The target was a putative quinol monooxygenase from Actinomycetes.

Target sequence: MAMPITAMLMLYIRPECREAFIEAVGEVLLQAREEPGCLFLHAQEVVDEPGTFVLLERWRDLEEYRDVVLQQEYFKSYLELSESMYAKPRVVTVLNPVA

Starting minibinder sequence: LEEDFKKLIEAIGDPEEVVKIYEEGLEEVLKSKNIFAAIVLQQFVRAAIEVLEPEALSRILEDRRENLPKLPASPENRERRKRLLDKAEEKLNQ

Computed backbone of the complex, before any changes:
């Protein structure tokens, strides 16, 4: 049984890693949007807070996202590269769609 | 990454060795076609722009201009890298 998930992620990137992160997140999102289970996937930077990013994403099935998408080599490469870039842990907020 | 590369370039000291490291990194990216390796190479270039001697930097930037379209990248990242290159060349030629 499919279990769709919608989430907002707050990502806090070290200032010296900002440019590298923008390139990395752009590459991973471009590929992730091609996954059949990706309903939407957007990355923004908070106005006047360089290094603070907001990802808005929805996947058709949480288990598919966890067990297939996150296991793709391109996604693992992104996670490995970006892991050291965080100034502090990301915050994940799971959301119910209302509109 | 960039900060580590700045320290590395300064520690090496020899501009010819820095250019060789760039060339080896470029060759590896071209062979592997790995988009994330290309991002790492870009961070080395950013560091070189900040700390490398002008003559050696000029050689890297000329090579970069020629090879940038061949490297794996999204259109957005390719444009981002091109803008950096444009700025670096402009400043170097002043």
């Amino acid at each position: 049984m499919a279990m769709p998930i919608t989430a907002m992620l707050m990502l806090y990137i070290r200032p010296e890693c900002r440019e590298a992160f923008i390139e990395a997140v752009g590459e991973v999102l471009l590929q992730a949007r091609e996954e059949p289970g990706c309903l939407f996937l957007h990355a923004q930077e908070v106005v006047d807070e360089p290094g603070t990013f907001v990802l808005l994403e929805r996947w058709r099935d949480l288990e598919e996202y966890r067990d297939v998408v996150l296991q793709q080599e391109y996604f693992k490469s992104y996670l490995e590269l970006s892991e050291s870039m965080y100034a502090k842990p990301r915050v994940v907020t799971v959301l119910n769609p209302v509109a | 990454l960039e900060e580590d590369f700045k320290k590395l370039i300064e520690a090496i000291g020899d501009p010819e060795e820095v250019v060789k490291i760039y060339e080896e990194g470029l060759e590896e990216v071209l062979k592997s076609k790995n988009i994330f390796a290309a991002i790492v190479l870009q961070q080395f270039v950013r560091a070189a722009i900040e700390v490398l001697e002008p003559e050696a930097l000029s050689r890297i930037l000329e090579d970069r201009r020629e090879n940038l379209p061949k490297l794996p990248a999204s259109p957005e990242n390719r444009e981002r890298r091109k803008r950096l290159l444009d700025k670096a060349e402009e400043k170097l030629n002043q």

All structures and binding effects described here came from computation rather than experiment.

## Variant 1: position 74

The first variant had asparagine in place of the binder's Ser74, a loop residue whose backbone was hydrogen-bonded to target Glu27. Predicted binding was weaker, and the starting sequence remained the working design. Asn74 kept the backbone bond, added a side-chain bond to Glu27 and rested against it. These added contacts did not explain the decline.

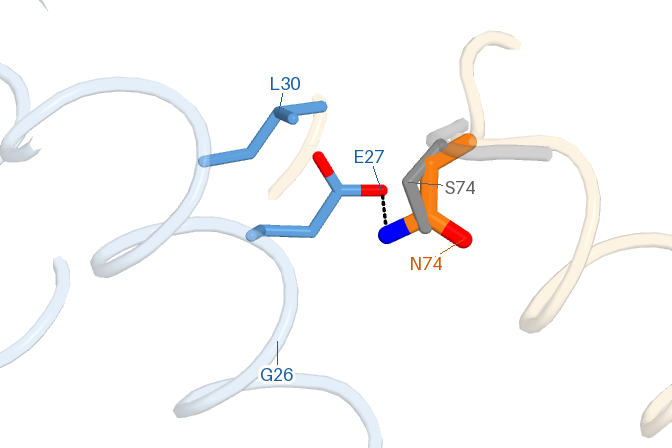
Asparagine in place of binder Ser74 near target Gly26, Glu27 and Leu30, with the old side chain gray, the new one orange and target residues blue. Dashes in these pictures mark polar contacts in a single prediction; the description keeps to bonds found in a majority of the models.

## Variant 2: position 35

Glutamine was introduced in place of Ile35, which lay on the binder's third helix against target Glu27. Predicted binding strengthened, and this variant became the working design. Gln35 retained the Glu27 contact and formed a hydrogen bond to target Gln31. An amide probably suited this polar patch better than a hydrocarbon side chain, which cannot form such a bond.

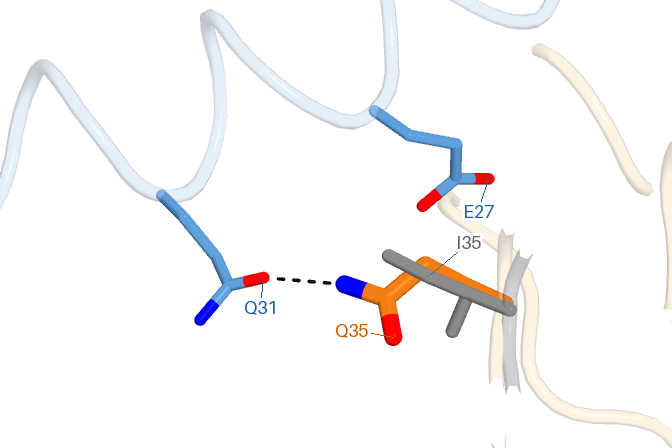
Glutamine in place of binder Ile35, with target Glu27 and Gln31.

## Variant 3: positions 36 and 75

This variant combined leucine in place of Phe36 with alanine in place of Pro75. Phe36, on the third helix, nestled among target Glu27, Val28, Tyr74, Ser77, Tyr78 and Leu81, while Pro75, on the fifth, grazed target Leu30. Predicted binding was far weaker, and no reliable complex emerged. Leucine may have underfilled the ring's largely hydrophobic site, although losing a rigid proline could also have mattered.

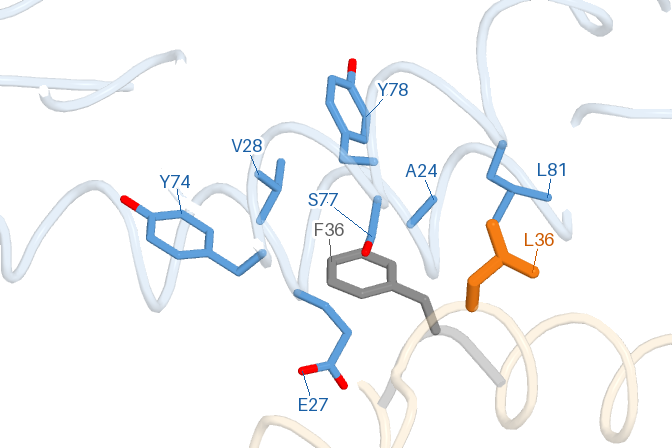
Leucine in place of binder Phe36, among target Ala24, Glu27, Val28, Tyr74, Ser77, Tyr78 and Leu81.

## Variant 4: position 74

Asparagine in place of Ser74 was next tested in the design carrying Gln35, where the serine bonded to target Glu27 through both backbone and side chain. The result was much weaker predicted binding. Asn74 made a side-chain bond to Glu27 and touched target Leu30, but lost the backbone bond. Hydrogen bonds from binder Gln35 to target Gln31 and from binder Asn77 to Glu27 also disappeared, while binder Arg80 gained contact with target Ile22. The larger side chain may have disturbed the surrounding polar network.

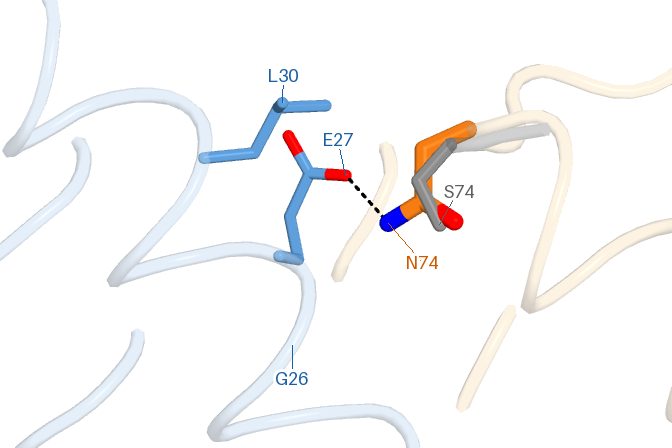
Asparagine in place of binder Ser74, beside target Gly26, Glu27 and Leu30.

## Variant 5: position 43

Glutamate was tested in place of Gln43, a third-helix residue resting on target Ala20. The variant was predicted to bind more weakly and was set aside. Glu43 still touched Ala20, but the bond between binder Gln35 and target Gln31 was lost. A negative charge was plausibly unwelcome so close to target Glu19 and Glu23.

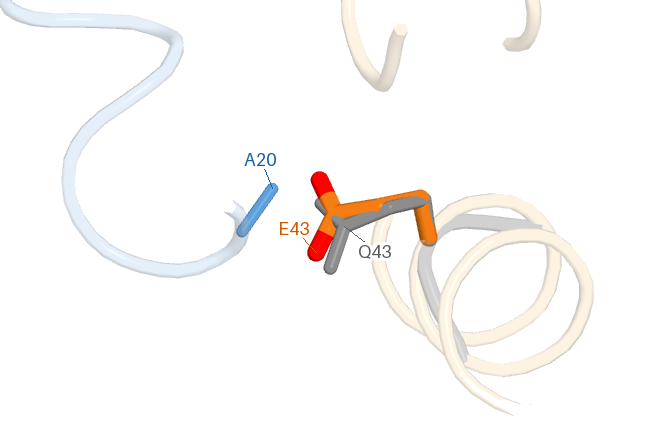
Glutamate in place of binder Gln43, with target Ala20.

## Variant 6: positions 42 and 80

Lysine in place of Gln42 was paired with alanine in place of Arg80. Gln42, on the third helix, only brushed target Glu23, whereas Arg80, on the fifth, leaned against it. Predicted binding weakened sharply, leaving the binder without a dependable placement. Removing a long, positive side chain beside an acidic residue may have been costly, but its effect could not be separated from that of the lysine.

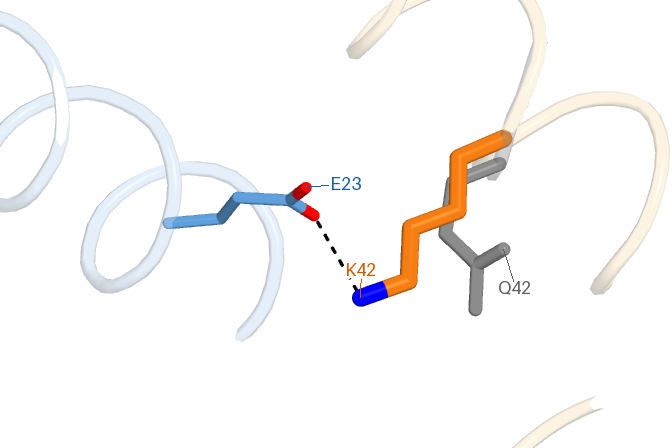
Lysine in place of binder Gln42, with target Glu23.

## Variant 7: positions 2 and 64

The replacements were arginine in place of Glu2, on the first helix, and tyrosine in place of Arg64, on the fourth. Neither original residue had a persistent contact with the target. Predicted binding was stronger, and both replacements joined Gln35 in the working design. Arg2 formed a salt bridge with target Glu19, while Tyr64 made no lasting contact. Reversing a negative charge near an acidic surface was a plausible explanation, though neither replacement was tested alone.

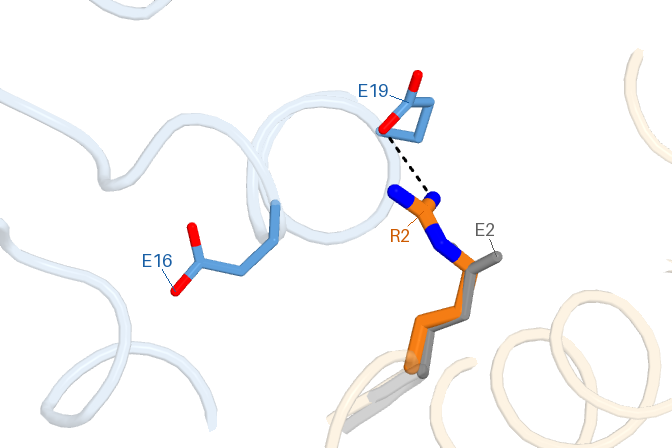
Arginine in place of binder Glu2, with target Glu16 and Glu19.

## Variant 8: positions 43 and 77

This variant carried valine in place of Gln43 and glutamine in place of Asn77. Gln43 contacted target Ala20. Asn77, on the fifth helix, lay against target Glu23 and hydrogen-bonded to its backbone and to target Glu27. Predicted binding was much weaker, with no trustworthy bound arrangement. The longer amide may have overshot its partners, and valine, which is branched near the backbone, may have suited the helix poorly.

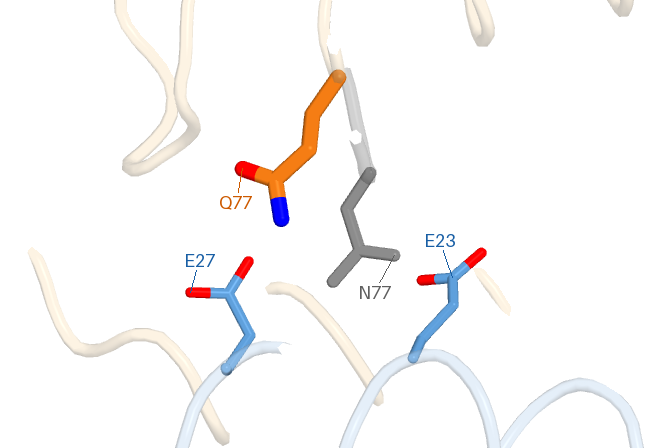
Glutamine in place of binder Asn77, overlaid on the earlier design's pose, with target Glu23 and Glu27.

## Variant 9: positions 34 and 74

Two binder loop positions changed, with threonine in place of Asn34 and aspartate in place of Ser74. Asn34 lightly touched target Ser77, and Ser74 was hydrogen-bonded to target Glu27. A large drop in predicted binding followed, and the interface could not be modelled reliably. Aspartate would be expected to repel Glu27 and lacks serine's hydrogen-bond-donating hydroxyl, though the threonine may have contributed.

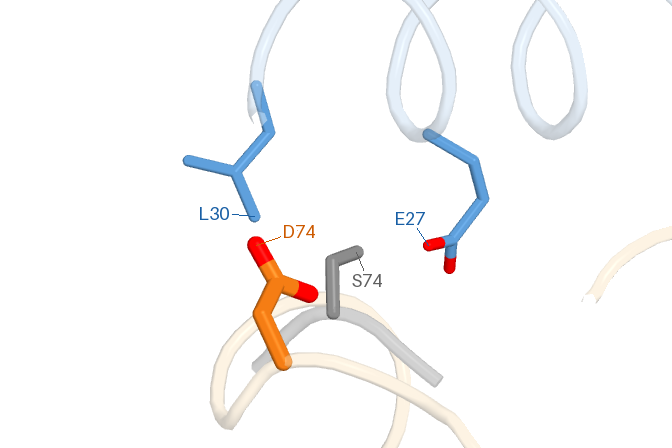
Aspartate in place of binder Ser74, overlaid on the earlier design's pose, with target Glu27 and Leu30.

## Variant 10: positions 36 and 73

Serine in place of Phe36 was combined with leucine in place of Ala73. In the working design, Phe36 contacted target Ala24, Glu27, Val28, Tyr74, Ser77, Tyr78 and Leu81, while Ala73, in a loop, skimmed Glu27. The pair made predicted binding far weaker and left the binder's position uncertain. A small, polar serine would probably leave the ring's site empty, and leucine might have crowded the loop.

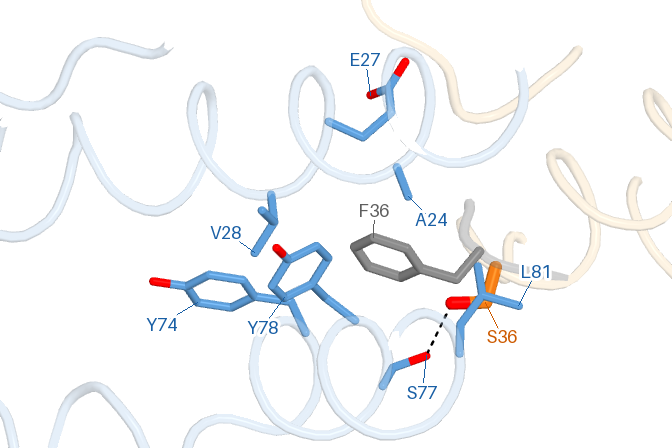
Serine in place of binder Phe36, among target Ala24, Glu27, Val28, Tyr74, Ser77, Tyr78 and Leu81.

## Variant 11: positions 2 and 36

Here serine in place of Phe36 came with glutamate in place of Arg2. These replacements removed the ring lying against target Tyr74, Tyr78 and Leu81, and the arginine paired with target Glu19. Predicted binding was again much weaker, and no credible complex formed. Earlier designs had formed modelled complexes with Glu2, so the serine was the likelier cause.

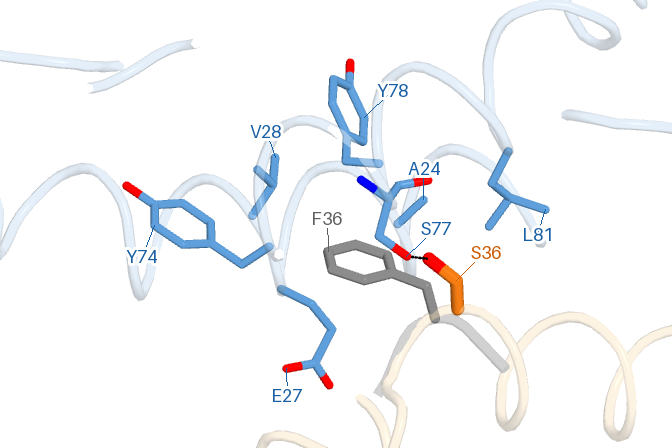
Serine in place of binder Phe36, shown with target Ala24, Glu27, Val28, Tyr74, Ser77, Tyr78 and Leu81.

## Variant 12: position 36

Tyrosine in place of Phe36 added a hydroxyl to the ring seated between the target's helices. Predicted binding weakened, so phenylalanine was retained. Tyr36 kept contact with target Glu27, Ser77, Tyr78 and Leu81, and hydrogen-bonded to target Gln31 and the backbone of target Val28. However, it no longer lay snugly against target Ala24, Val28 or Tyr74. Accommodating the hydroxyl probably shifted the ring, at a cost the new bonds did not repay.

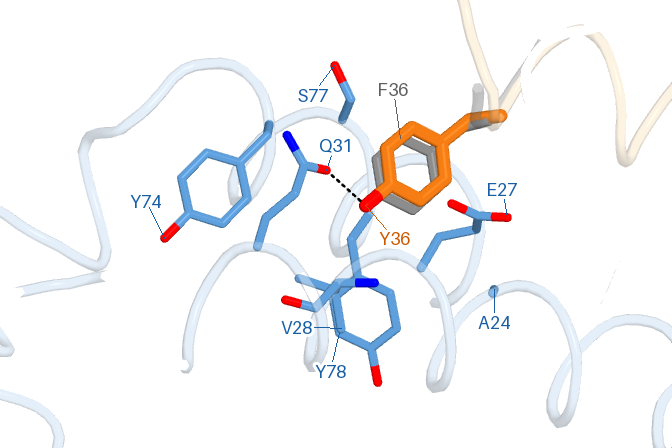
Tyrosine in place of binder Phe36, among target Ala24, Glu27, Val28, Gln31, Tyr74, Ser77 and Tyr78.

## Variant 13: positions 36 and 46

Arginine in place of Phe36 was tested with glutamine in place of Arg46. Phe36 filled the site lined by target Val28, Tyr78 and Leu81, and Arg46, further along the third helix, contacted target Glu19. Predicted binding became far weaker, with no well-defined complex. A flexible, charged side chain probably fitted the hydrophobic site poorly, and the other replacement removed a positive charge beside Glu19.

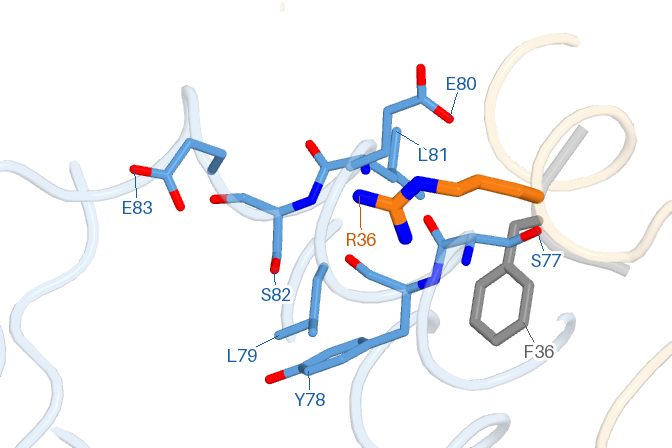
Arginine in place of binder Phe36, overlaid on the earlier design's pose, with the target stretch from Ser77 to Glu83.

## Variant 14: positions 39 and 80

This variant had phenylalanine in place of Ile39 and asparagine in place of Arg80. Ile39, on the third helix, fitted against target Ala20, Glu23, Ala24 and Leu81, while Arg80 now only grazed target Ile22 and Glu23. The computation indicated much weaker binding and gave no reliable placement. The ring may have been too bulky for the space over the target's alanines, although the lost charge was another candidate.

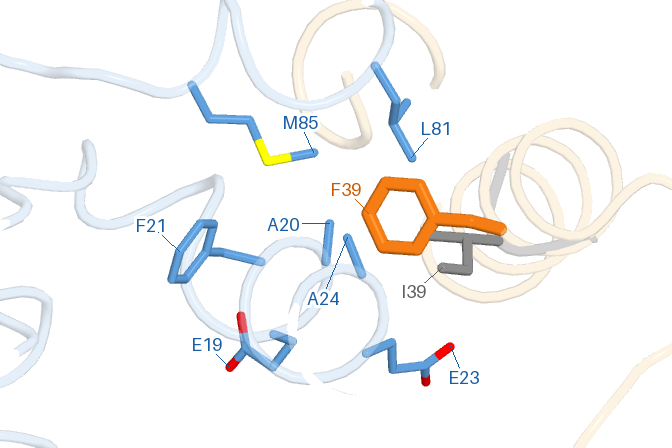
Phenylalanine in place of binder Ile39, overlaid on the earlier design's pose, with target Glu19, Ala20, Phe21, Glu23, Ala24, Leu81 and Met85.

## Variant 15: positions 1 and 77

Phenylalanine in place of Leu1 accompanied glutamine in place of Asn77. The terminal Leu1 had marginal contact with target Leu81, and Asn77 bonded to target Glu27 and the backbone of target Glu23. Predicted binding was far weaker, and the bound arrangement was unresolved. Both variants containing Gln77 fared alike, suggesting that side-chain length mattered there, though neither isolated it.

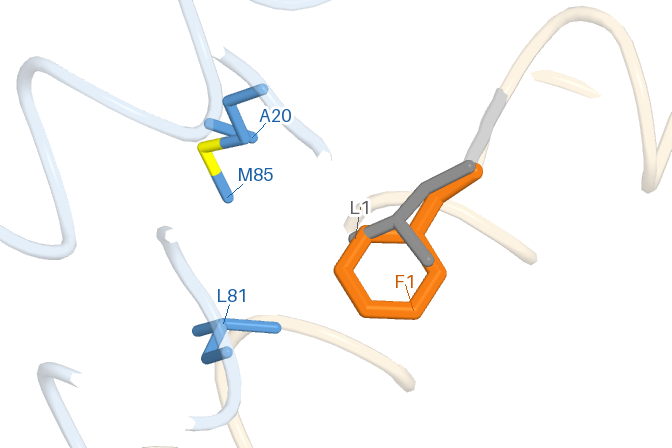
Phenylalanine in place of binder Leu1, overlaid on the earlier design's pose, with target Ala20, Leu81 and Met85.

## Variant 16: positions 42 and 80

The replacements were leucine in place of Gln42 and isoleucine in place of Arg80. Both original residues brushed target Glu23, and Arg80 also grazed target Ile22. Predicted binding weakened greatly, without a convincing complex. Such light contacts did not readily explain so large an effect, but hydrophobic side chains may have been poor neighbors for the charged Glu23.

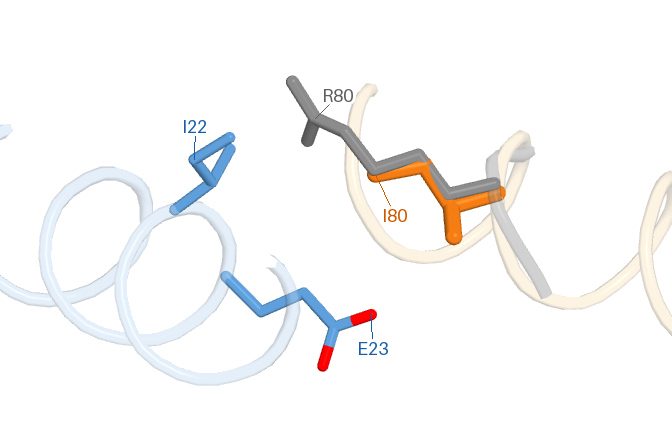
Isoleucine in place of binder Arg80, with target Ile22 and Glu23.

## Variant 17: positions 74 and 80

Asparagine in place of Ser74 was combined with valine in place of Arg80. Ser74 bonded to target Glu27, and Arg80 lay at the fringe of target Ile22 and Glu23. Much weaker binding was predicted, and the binder could not be placed with confidence. Asn74 alone had already weakened predicted binding, so the valine's contribution remained unclear.

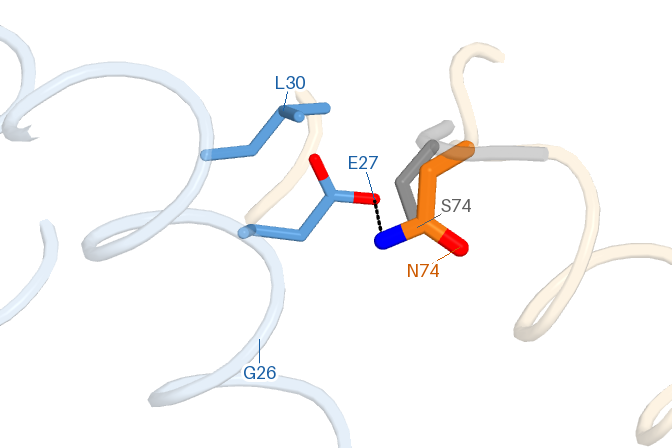
Asparagine in place of binder Ser74, near target Gly26, Glu27 and Leu30.

## The resulting design

The best design overall was variant 7, with arginine in place of Glu2, glutamine in place of Ile35 and tyrosine in place of Arg64. Its predicted binding was far stronger than that of the starting design, and its interface was modelled with confidence.

Final minibinder sequence: LREDFKKLIEAIGDPEEVVKIYEEGLEEVLKSKNQFAAIVLQQFVRAAIEVLEPEALSRILEDYRENLPKLPASPENRERRKRLLDKAEEKLNQ

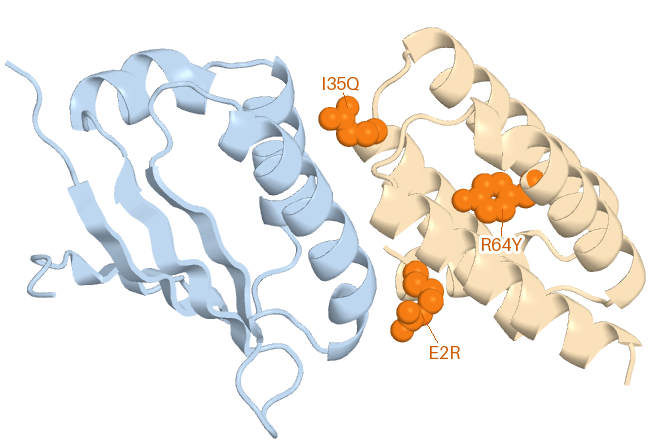
The whole final complex, with the target pale blue, the binder pale orange and side chains that differ from the start as orange spheres.

The predictions favored a hydrophobic center on the binder's third helix. Phe36 sat among target Ala24, Val28, Tyr74, Tyr78 and Leu81, with Ile39 alongside over Ala20 and Ala24. Even tyrosine at position 36 weakened predicted binding. Smaller or charged residues there, and a ring at position 39, fared much worse, though always alongside another replacement.

Around this center, the predictions favored neutral hydrogen-bonding side chains and positive charges facing the target's acidic helix. Binder Gln35 reached target Gln31, the short Ser74 and Asn77 held target Glu27, and Gln43 covered target Ala20. Binder Arg2 and Arg46 met target Glu19, and binder Arg81 formed a salt bridge with target Glu23.

The clearest replacements to avoid were tyrosine at binder position 36, glutamate at 43 and asparagine at 74, each of which weakened predicted binding alone despite keeping or adding contacts. Paired replacements also argued, less directly, against aspartate at 74, lengthening Asn77 and removing Arg80.